# Designing a minibinder against an HxlR-type helix-turn-helix protein

A lone phenylalanine, set among arginines, marks this site on an HTH hxlR-type domain-containing protein. The binder is a helical miniprotein of 85 residues. Every structure and binding effect described here is computed rather than measured.

Target sequence: MDAAPSDPQSEARPGDACRTRVVLGIVGDKWSLLVVRNLRDGPRRFTELKRAIDGISQRMLTVTLRGLERDGILTRTVHNVMPPHVSYELTEMGSTLREATAPLLEWSVAHLARIDDARAAYDARTDPPMTS

Starting binder: SDVDEFGDYIFYPVMLIMDLYDAARAGDEEARREFEQRAREFLDFLRRRLERVRGEPPSEAQAEKIEVLEDARDIIEEALEKLAS

Predicted structure:
């Protein structure tokens, strides 16, 4: 197989490194993945997403939606009704991202209770764990 | 719900103003002028609406509307600051 580059300076220019990190940033950002998940069944309005994603603020949702739109993960549709509104829908590429990341979110849902229990047990302790 | 419709009503123009912001950042001088005008007009609208909503009896719906308005204000103010620098 091709040898992986060992010298980022010789292959990665500043613009290339930035673009690569943008893609990795999408998969590492909880708000982006939760927006993508909540668009799995079709278009949603801003406030529908706000309600569906526990703990997200309007500011964070706005930043997240603009970023995902800029990256081609979702598109916005303007509805000329009264009052007018916008809805968001995954692109074809966005649907592939949702599929690629769905196992991670499924793992998270399956382990929520265990994670909560582990946190509670940890927080109830006043001393660090002893090592032997 | 009434608060959800309020949120969509407020954030529809936010997203349109931020489209102008993006074009201004890309060097479109006409978009820059329109952004600055629309942003300042919308901030005035938000300020007046905040005053009215804060005058309503305290309720969970009132608190949510205030959050919507304050978040919208903060987004537009930050965009104005970033474009000015």
């Amino acid at each position: 197989m091709d040898a992986a580059p060992s010298d980022p300076q010789s292959e990665a220019r500043p613009g290339d490194a930035c673009r690569t990190r943008v893609v990795l940033g999408i998969v590492g950002d909880k708000w982006s993945l939760l927006v993508v998940r909540n668009l799995r069944d079709g278009p949603r309005r801003f406030t529908e997403l706000k309600r569906a994603i526990d703990g997200i603020s309007q500011r964070m949702l706005t930043v997240t939606l603009r970023g995902l739109e800029r990256d081609g993960i979702l598109t916005r549709t303007v509805h000329n009704v009264m009052p007018p509104h916008v809805s968001y829908e995954l692109t074809e590429m966005g649907s592939t991202l949702r599929e690629a990341t769905a196992p991670l979110l499924e793992w998270s849902v399956a382990h929520l209770a265990r994670i909560d229990d582990a946190r509670a047990a940890y927080d109830a302790r006043t001393d660090p764990p002893m090592t032997s | 719900s009434d608060v959800d419709e309020f949120g969509d009503y407020i954030f529809y123009p936010v997203m349109l103003i931020m489209d102008l912001y993006d074009a201004a950042r890309a060097g479109d001088e006409e978009a820059r002028r329109e952004f600055e005008q629309r942003a300042r007009e919308f901030l005035d609208f938000l300020r007046r609406r905040l005053e009215r909503v804060r005058g309503e009896p305290p309720s969970e719906a009132q608190a949510e509307k205030i959050e919507v308005l304050e978040d919208a204000r903060d987004i537009i103010e930050e965009a104005l600051e970033k474009l000015a620098s």

The binder lays helix 1 across the target's F46 and the neighboring helices, strands and loops, while helix 3 meets target R51, Q58, R59 and T62. Each candidate is made from the best design so far and compared with it. Mutated residues always belong to the binder.

## 1. D19→I

D19, in helix 1, forms a salt bridge with target R76. Isoleucine here is predicted to destabilize the complex severely and is rejected. No reliable pose emerges, probably because a hydrocarbon side chain leaves the arginine without its charged partner.

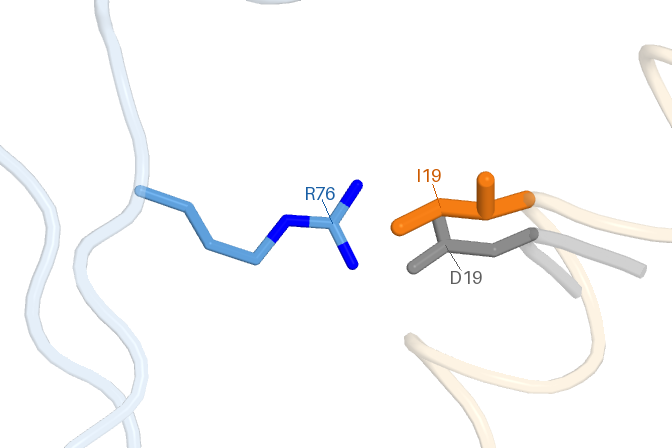
D19→I beside target R76, with the old side chain in gray, the new one in orange and target residues in blue. These views use one predicted model apiece and draw its polar contacts as dashes; only those that persist from model to model count as bonds in the text.

## 2. F11→Y

F11, in helix 1, rests against target F46 and Q58. The mutation is predicted to be harmless but is not kept. Tyrosine retains F46, trades Q58 for target T62, V86 and Y88, and hydrogen-bonds to Y88. Binder M15 gains target R76 while Y12 loses H85, so gains and losses may cancel.

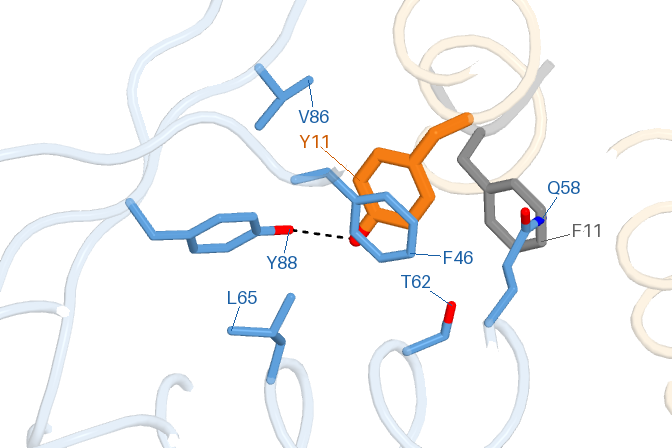
F11→Y with target F46, Q58, T62, L65, V86 and Y88.

## 3. M18→I and E78→Q

M18 in helix 1 lies against target R66, and E78 in helix 3 pairs with target R59. The calculation strongly disfavors this candidate, which has no dependable pose. A branched side chain may fit R66 poorly, and the amide removes a charge, but the two effects cannot be separated.

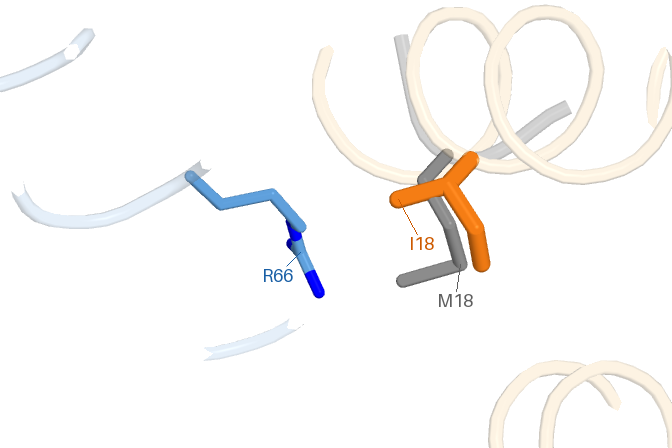
M18→I next to target R66.

## 4. F11→I and D71→W

F11 touches target F46 and Q58, and D71 meets Q58 from helix 3. Together the mutations are predicted to be very harmful, leaving the binder without a convincing placement. Losing the aromatic ring, crowding Q58 with tryptophan, or both could be responsible.

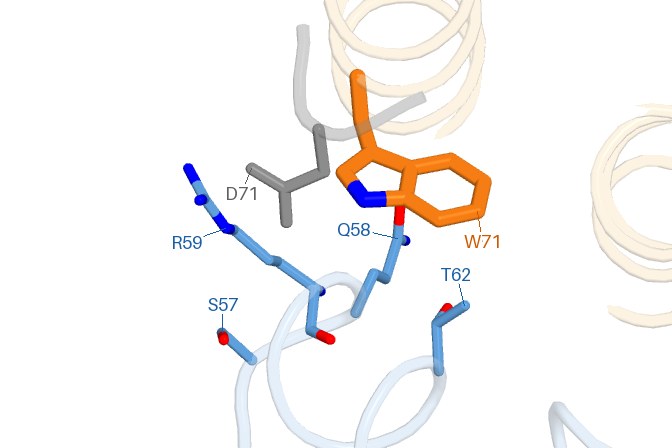
D71→W with target S57, Q58, R59 and T62.

## 5. D8→Q and D74→E

D8, in helix 1, forms a salt bridge with target R45 and hydrogen-bonds to both the side chain and backbone of T47. D74, in helix 3, only grazes target R59. This pair underperforms badly in silico and yields no trustworthy pose. Disruption of the D8 network is the likelier cause, though it is not isolated.

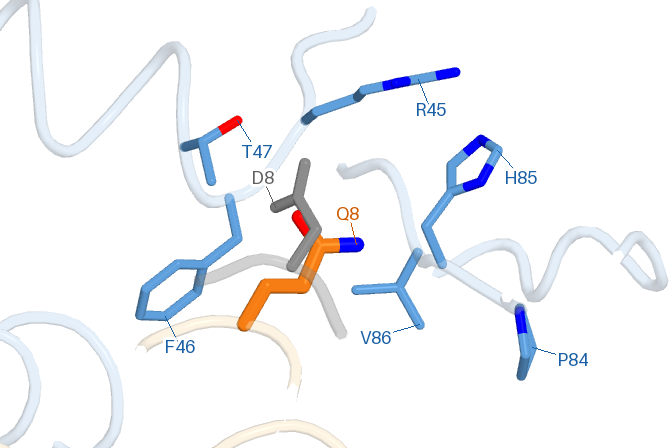
D8→Q with target R45, F46, T47, P84, H85 and V86.

## 6. L16→I and D22→N

Both positions lie in helix 1, where L16 brushes target R76 and D22 pairs with target R66. The candidate is predicted to destabilize the complex greatly, and its placement is uncertain. Asparagine gives up the charge facing R66, while isoleucine suits a helix less well than leucine. Either may contribute.

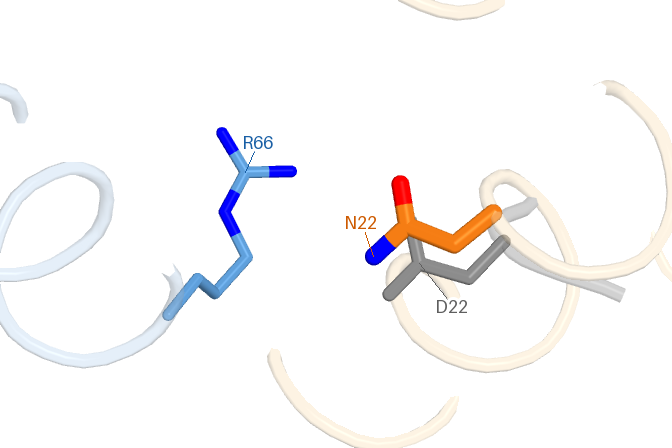
D22→N beside target R66.

## 7. L16→M and E36→L

L16 makes only marginal contact with target R76, and E36, in helix 2, has no lasting contact with the target. The calculation favors this candidate, which becomes the best design so far. M16 now leans on R76, plausibly through its longer, flexible side chain. L36 stays off the interface but could support its own helix, so neither mutation can take sole credit.

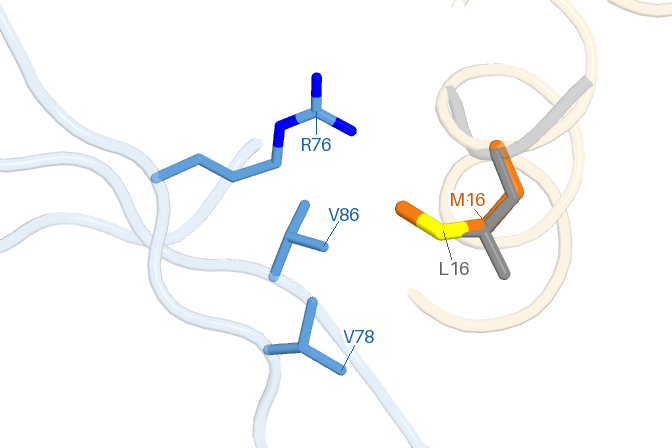
L16→M with target R76, V78 and V86.

## 8. Y9→F

Y9, in helix 1, sits against P83 in a target loop. Phenylalanine performs about equally in silico, and tyrosine stays. The ring still meets P83, suggesting that the hydroxyl adds little.

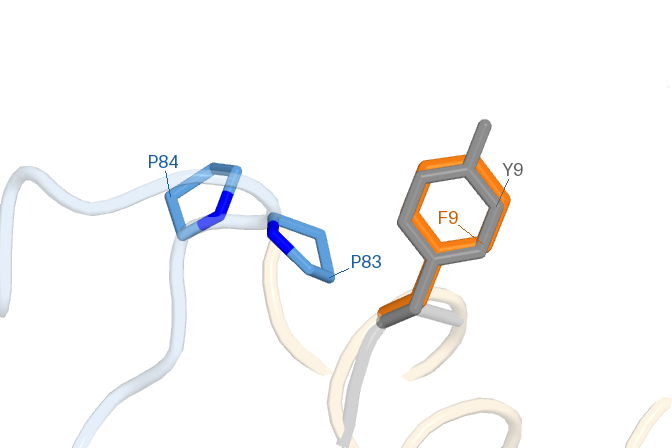
Y9→F beside target P83 and P84.

## 9. Y9→V

The same tyrosine, resting on target P83, now becomes valine. This is predicted to be harmful and is dropped. V9 still reaches P83, and binder M15 even gains target F46, so the contacts alone do not explain the loss. A flat aromatic ring probably covers proline better, and valine also favors helices only weakly.

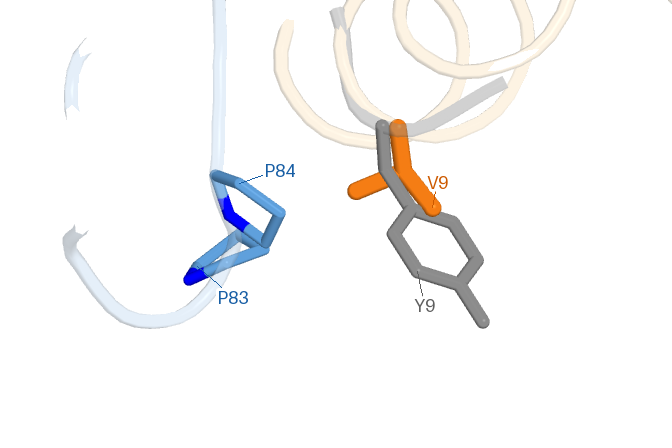
Y9→V beside target P83 and P84.

## 10. E78→D

E78 reaches from helix 3 to form a salt bridge with target R59. The calculation is indifferent to shortening it, and glutamate remains. Aspartate makes no persistent target contact, which suggests that this bridge is dispensable.

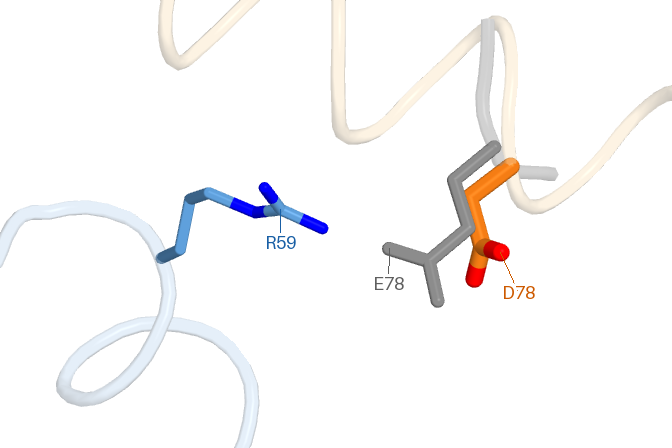
E78→D near target R59.

## 11. D4→E and E64→L

D4 in helix 1 and E64 in helix 3 both pair with target R51, and D4 also touches T47. The candidate falls far behind in silico and is discarded. E4 keeps the salt bridge and the T47 contact but packs less against R51, while L64 leaves the interface. Losing one of the arginine's acidic partners is a plausible cause, although the longer E4 may share the blame.

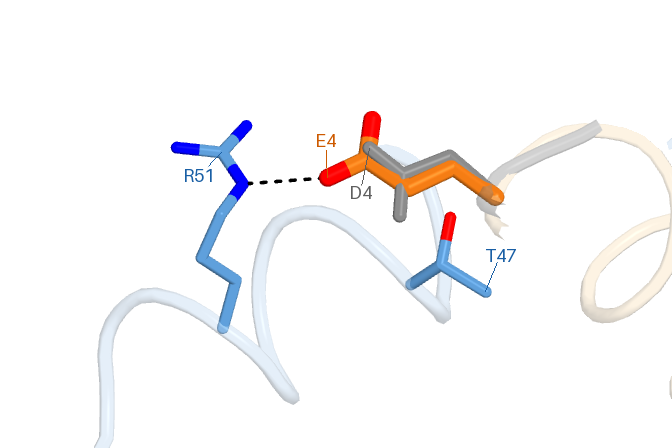
D4→E with target T47 and R51.

## 12. D8→Y and D74→F

D8 holds target R45 and T47, while D74 sits at the fringe of target R59. The two aromatic replacements are strongly disfavored by the calculation. Y8 touches target F46 and T47 and hydrogen-bonds to the V86 backbone, and F74 lies on R59. However, the original D8 salt bridge and hydrogen bonds vanish, and binder F11 slips off F46 toward R59. The new packing apparently cannot replace the old arrangement.

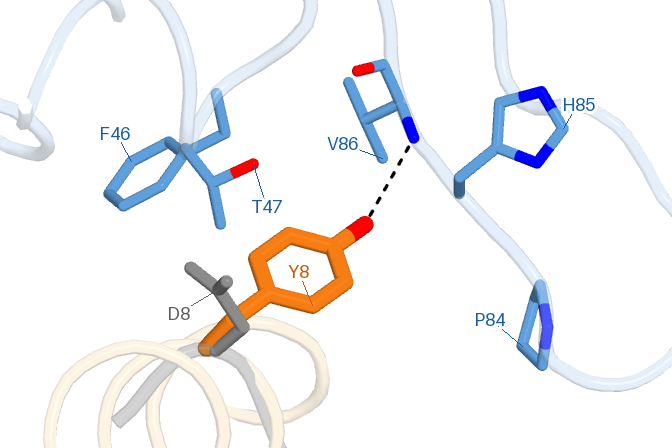
D8→Y with target F46, T47, P84, H85 and V86, the old binder laid onto the new pose.

## 13. P13→L

P13 lies within helix 1 and has no regular contact with the target. Leucine is predicted to stabilize the complex and is carried forward into the best design so far. L13 also stays clear of the target, but binder Y9 gains target P84, and M15 gains F46 and L65. Proline lacks the backbone NH needed for helical hydrogen bonding, so replacing it probably lets the helix seat its other side chains better.

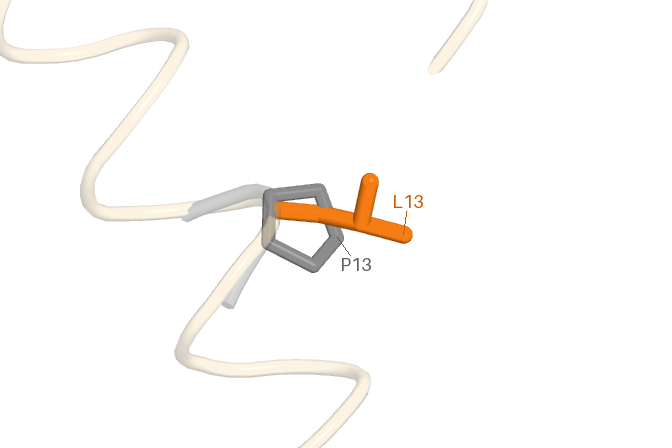
P13→L, with no target residue close enough to be drawn.

## 14. E78→Y

Tyrosine replaces the glutamate paired with target R59. The mutation is predicted to be harmless, though it is not adopted. Y78 only skims R59, and binder M15 loses target F46. Once again, the bridge to R59 looks optional.

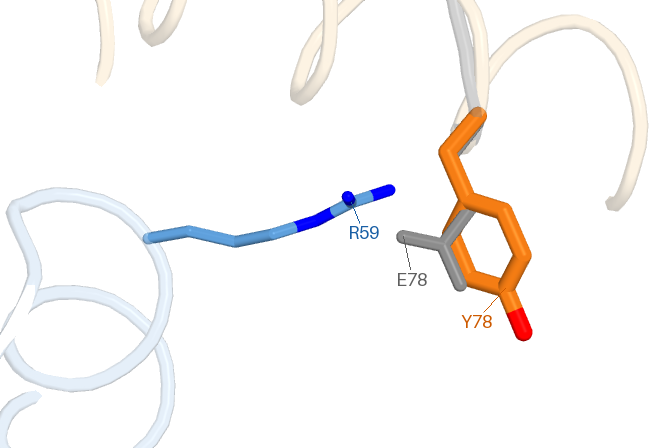
E78→Y near target R59.

## 15. F11→Y and M15→L

F11 touches target F46 and Q58, while M15, one helical turn along, meets F46, T62, L65 and R66. The candidate draws level in silico, so the best design so far stands. Y11 again hydrogen-bonds to target Y88, and L15 contacts R66, R76 and V86. Binder Y12 loses target H85, and E67 loses Q58. This patch seems to accept more than one arrangement of large, mostly nonpolar side chains.

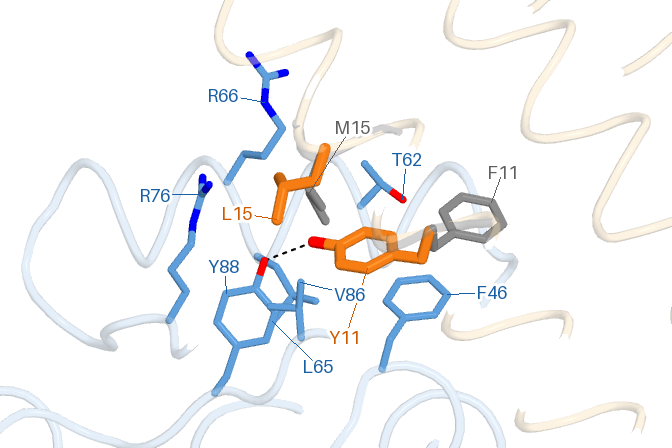
M15→L and F11→Y with target F46, T62, L65, R66, R76, V86 and Y88.

## 16. D8→V and F11→Q

D8 bonds to target R45 and T47, and F11 lies against F46 and Q58. Replacing both is predicted to be highly harmful. V8 touches target T47 and H85 but cannot make the aspartate's polar bonds. Q11 keeps F46 and hydrogen-bonds to Q58 and T62, while binder Y12 loses target H85 and V86. The new hydrogen bonds seem a poor exchange for an acid and an aromatic ring.

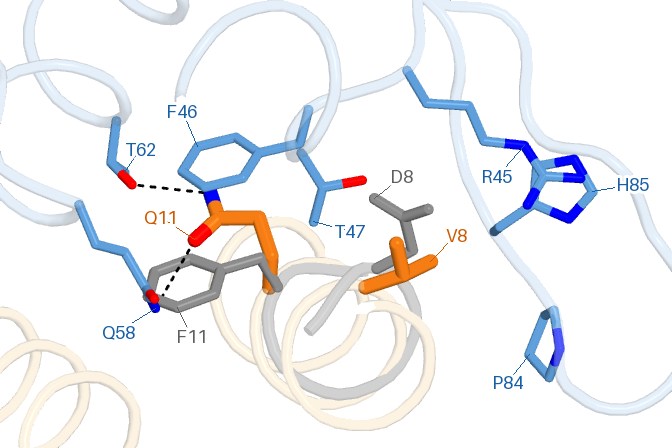
D8→V and F11→Q with target R45, F46, T47, Q58, T62, P84 and H85.

## 17. D4→N and E67→S

D4 touches target T47 and pairs with R51, while E67, in helix 3, rests on target Q58. The calculation finds little difference, and neither mutation is retained. N4 hydrogen-bonds to R51 and S67 to Q58, although binder M15 loses F46. A neutral partner for R51 may suffice while E64 still supplies a charge.

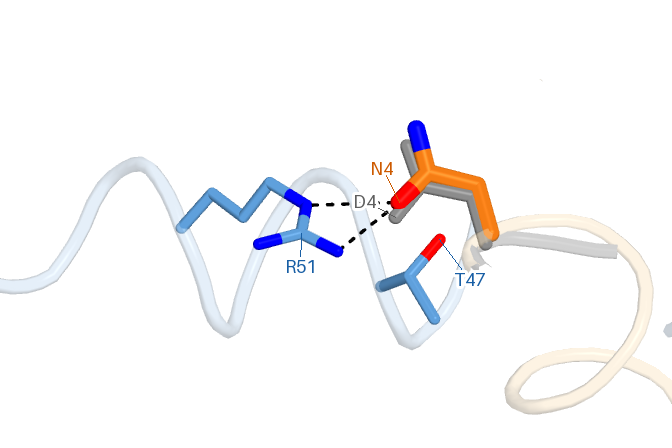
D4→N with target T47 and R51.

## 18. D44→E and E78→D

D44, in helix 2, has no consistent target contact, and E78 pairs with target R59. The predicted stability of the complex is essentially unchanged, so both original residues stay. E44 remains off the interface and D78 scarcely reaches R59, in keeping with the earlier tolerance at position 78.

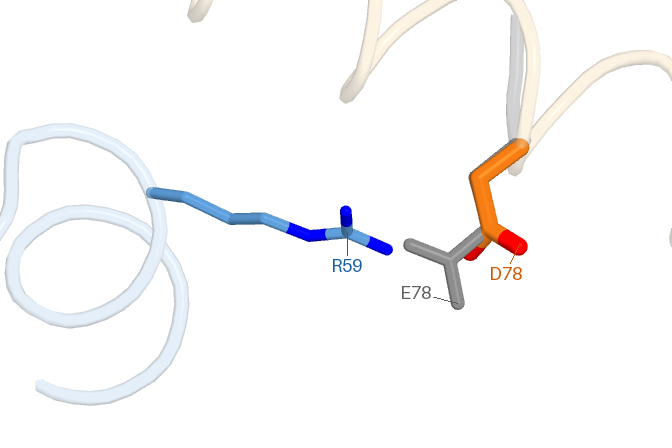
E78→D beside target R59.

## 19. Y12→L and D19→Y

Y12, in helix 1, covers target V78, P84, H85 and V86, and D19 pairs with R76. The candidate underperforms by a wide margin in silico, with no credible pose. Removing D19 was already costly alone, so this result cannot show how much the smaller L12 adds to the loss.

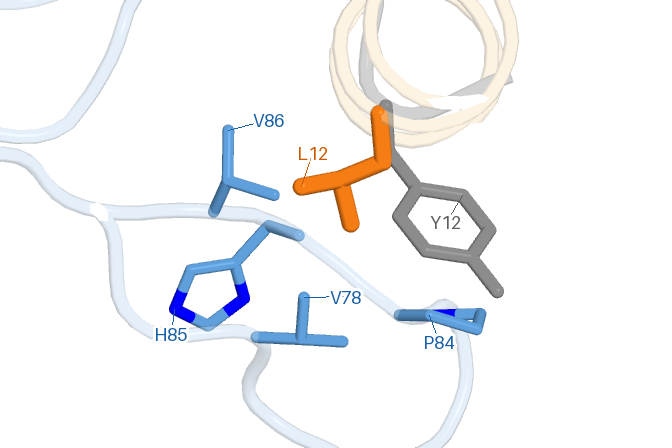
Y12→L with target V78, P84, H85 and V86, the variant laid onto the earlier design's pose.

## The resulting design

The best design overall is candidate 13, carrying P13→L, L16→M and E36→L. It far outperforms the starting binder in silico, and its interface is modelled with confidence. None of the three new side chains is among its main contacts, not even M16, so much of the gain may be indirect.

Final binder: SDVDEFGDYIFYLVMMIMDLYDAARAGDEEARREFLQRAREFLDFLRRRLERVRGEPPSEAQAEKIEVLEDARDIIEEALEKLAS

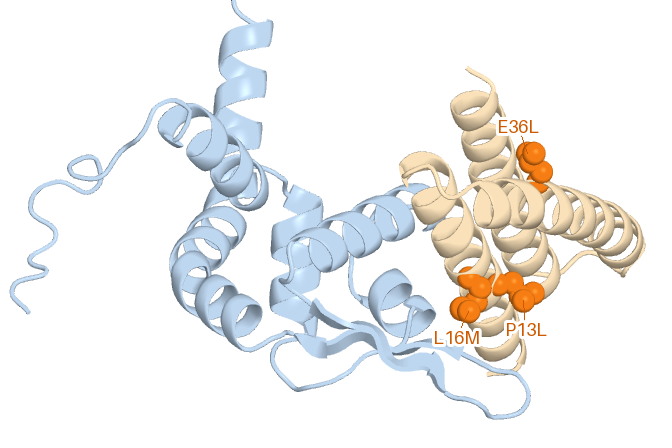
The whole final complex, with the target in pale blue, the binder in pale orange and side chains that differ from the start as orange spheres.

## What this target wants

The predictions favor a proline-free stretch through the middle of helix 1, presenting large nonpolar side chains flanked by acids. Binder position 11 takes phenylalanine or tyrosine against target F46. Position 15 takes methionine near target T62, L65 and R66, or leucine when paired with Y11. An aromatic ring at position 9 suits target P83, and Y12 is worth keeping over V78 and P84 to V86, though it is never mutated alone.

Among the acids, binder D19 opposite target R76 has the most direct support. Every candidate lacking D8, the partner of target R45 and T47, also fares far worse. D22 facing R66 and E64 facing R51 appear valuable too, but the evidence for these three comes from paired mutations. Binder position 78 is permissive, and N4 with S67 is tolerated.

The calculations argue against valine at position 9 and against trading the acids at 8, 19, 22 or 64 for uncharged side chains, even when the replacement adds packing.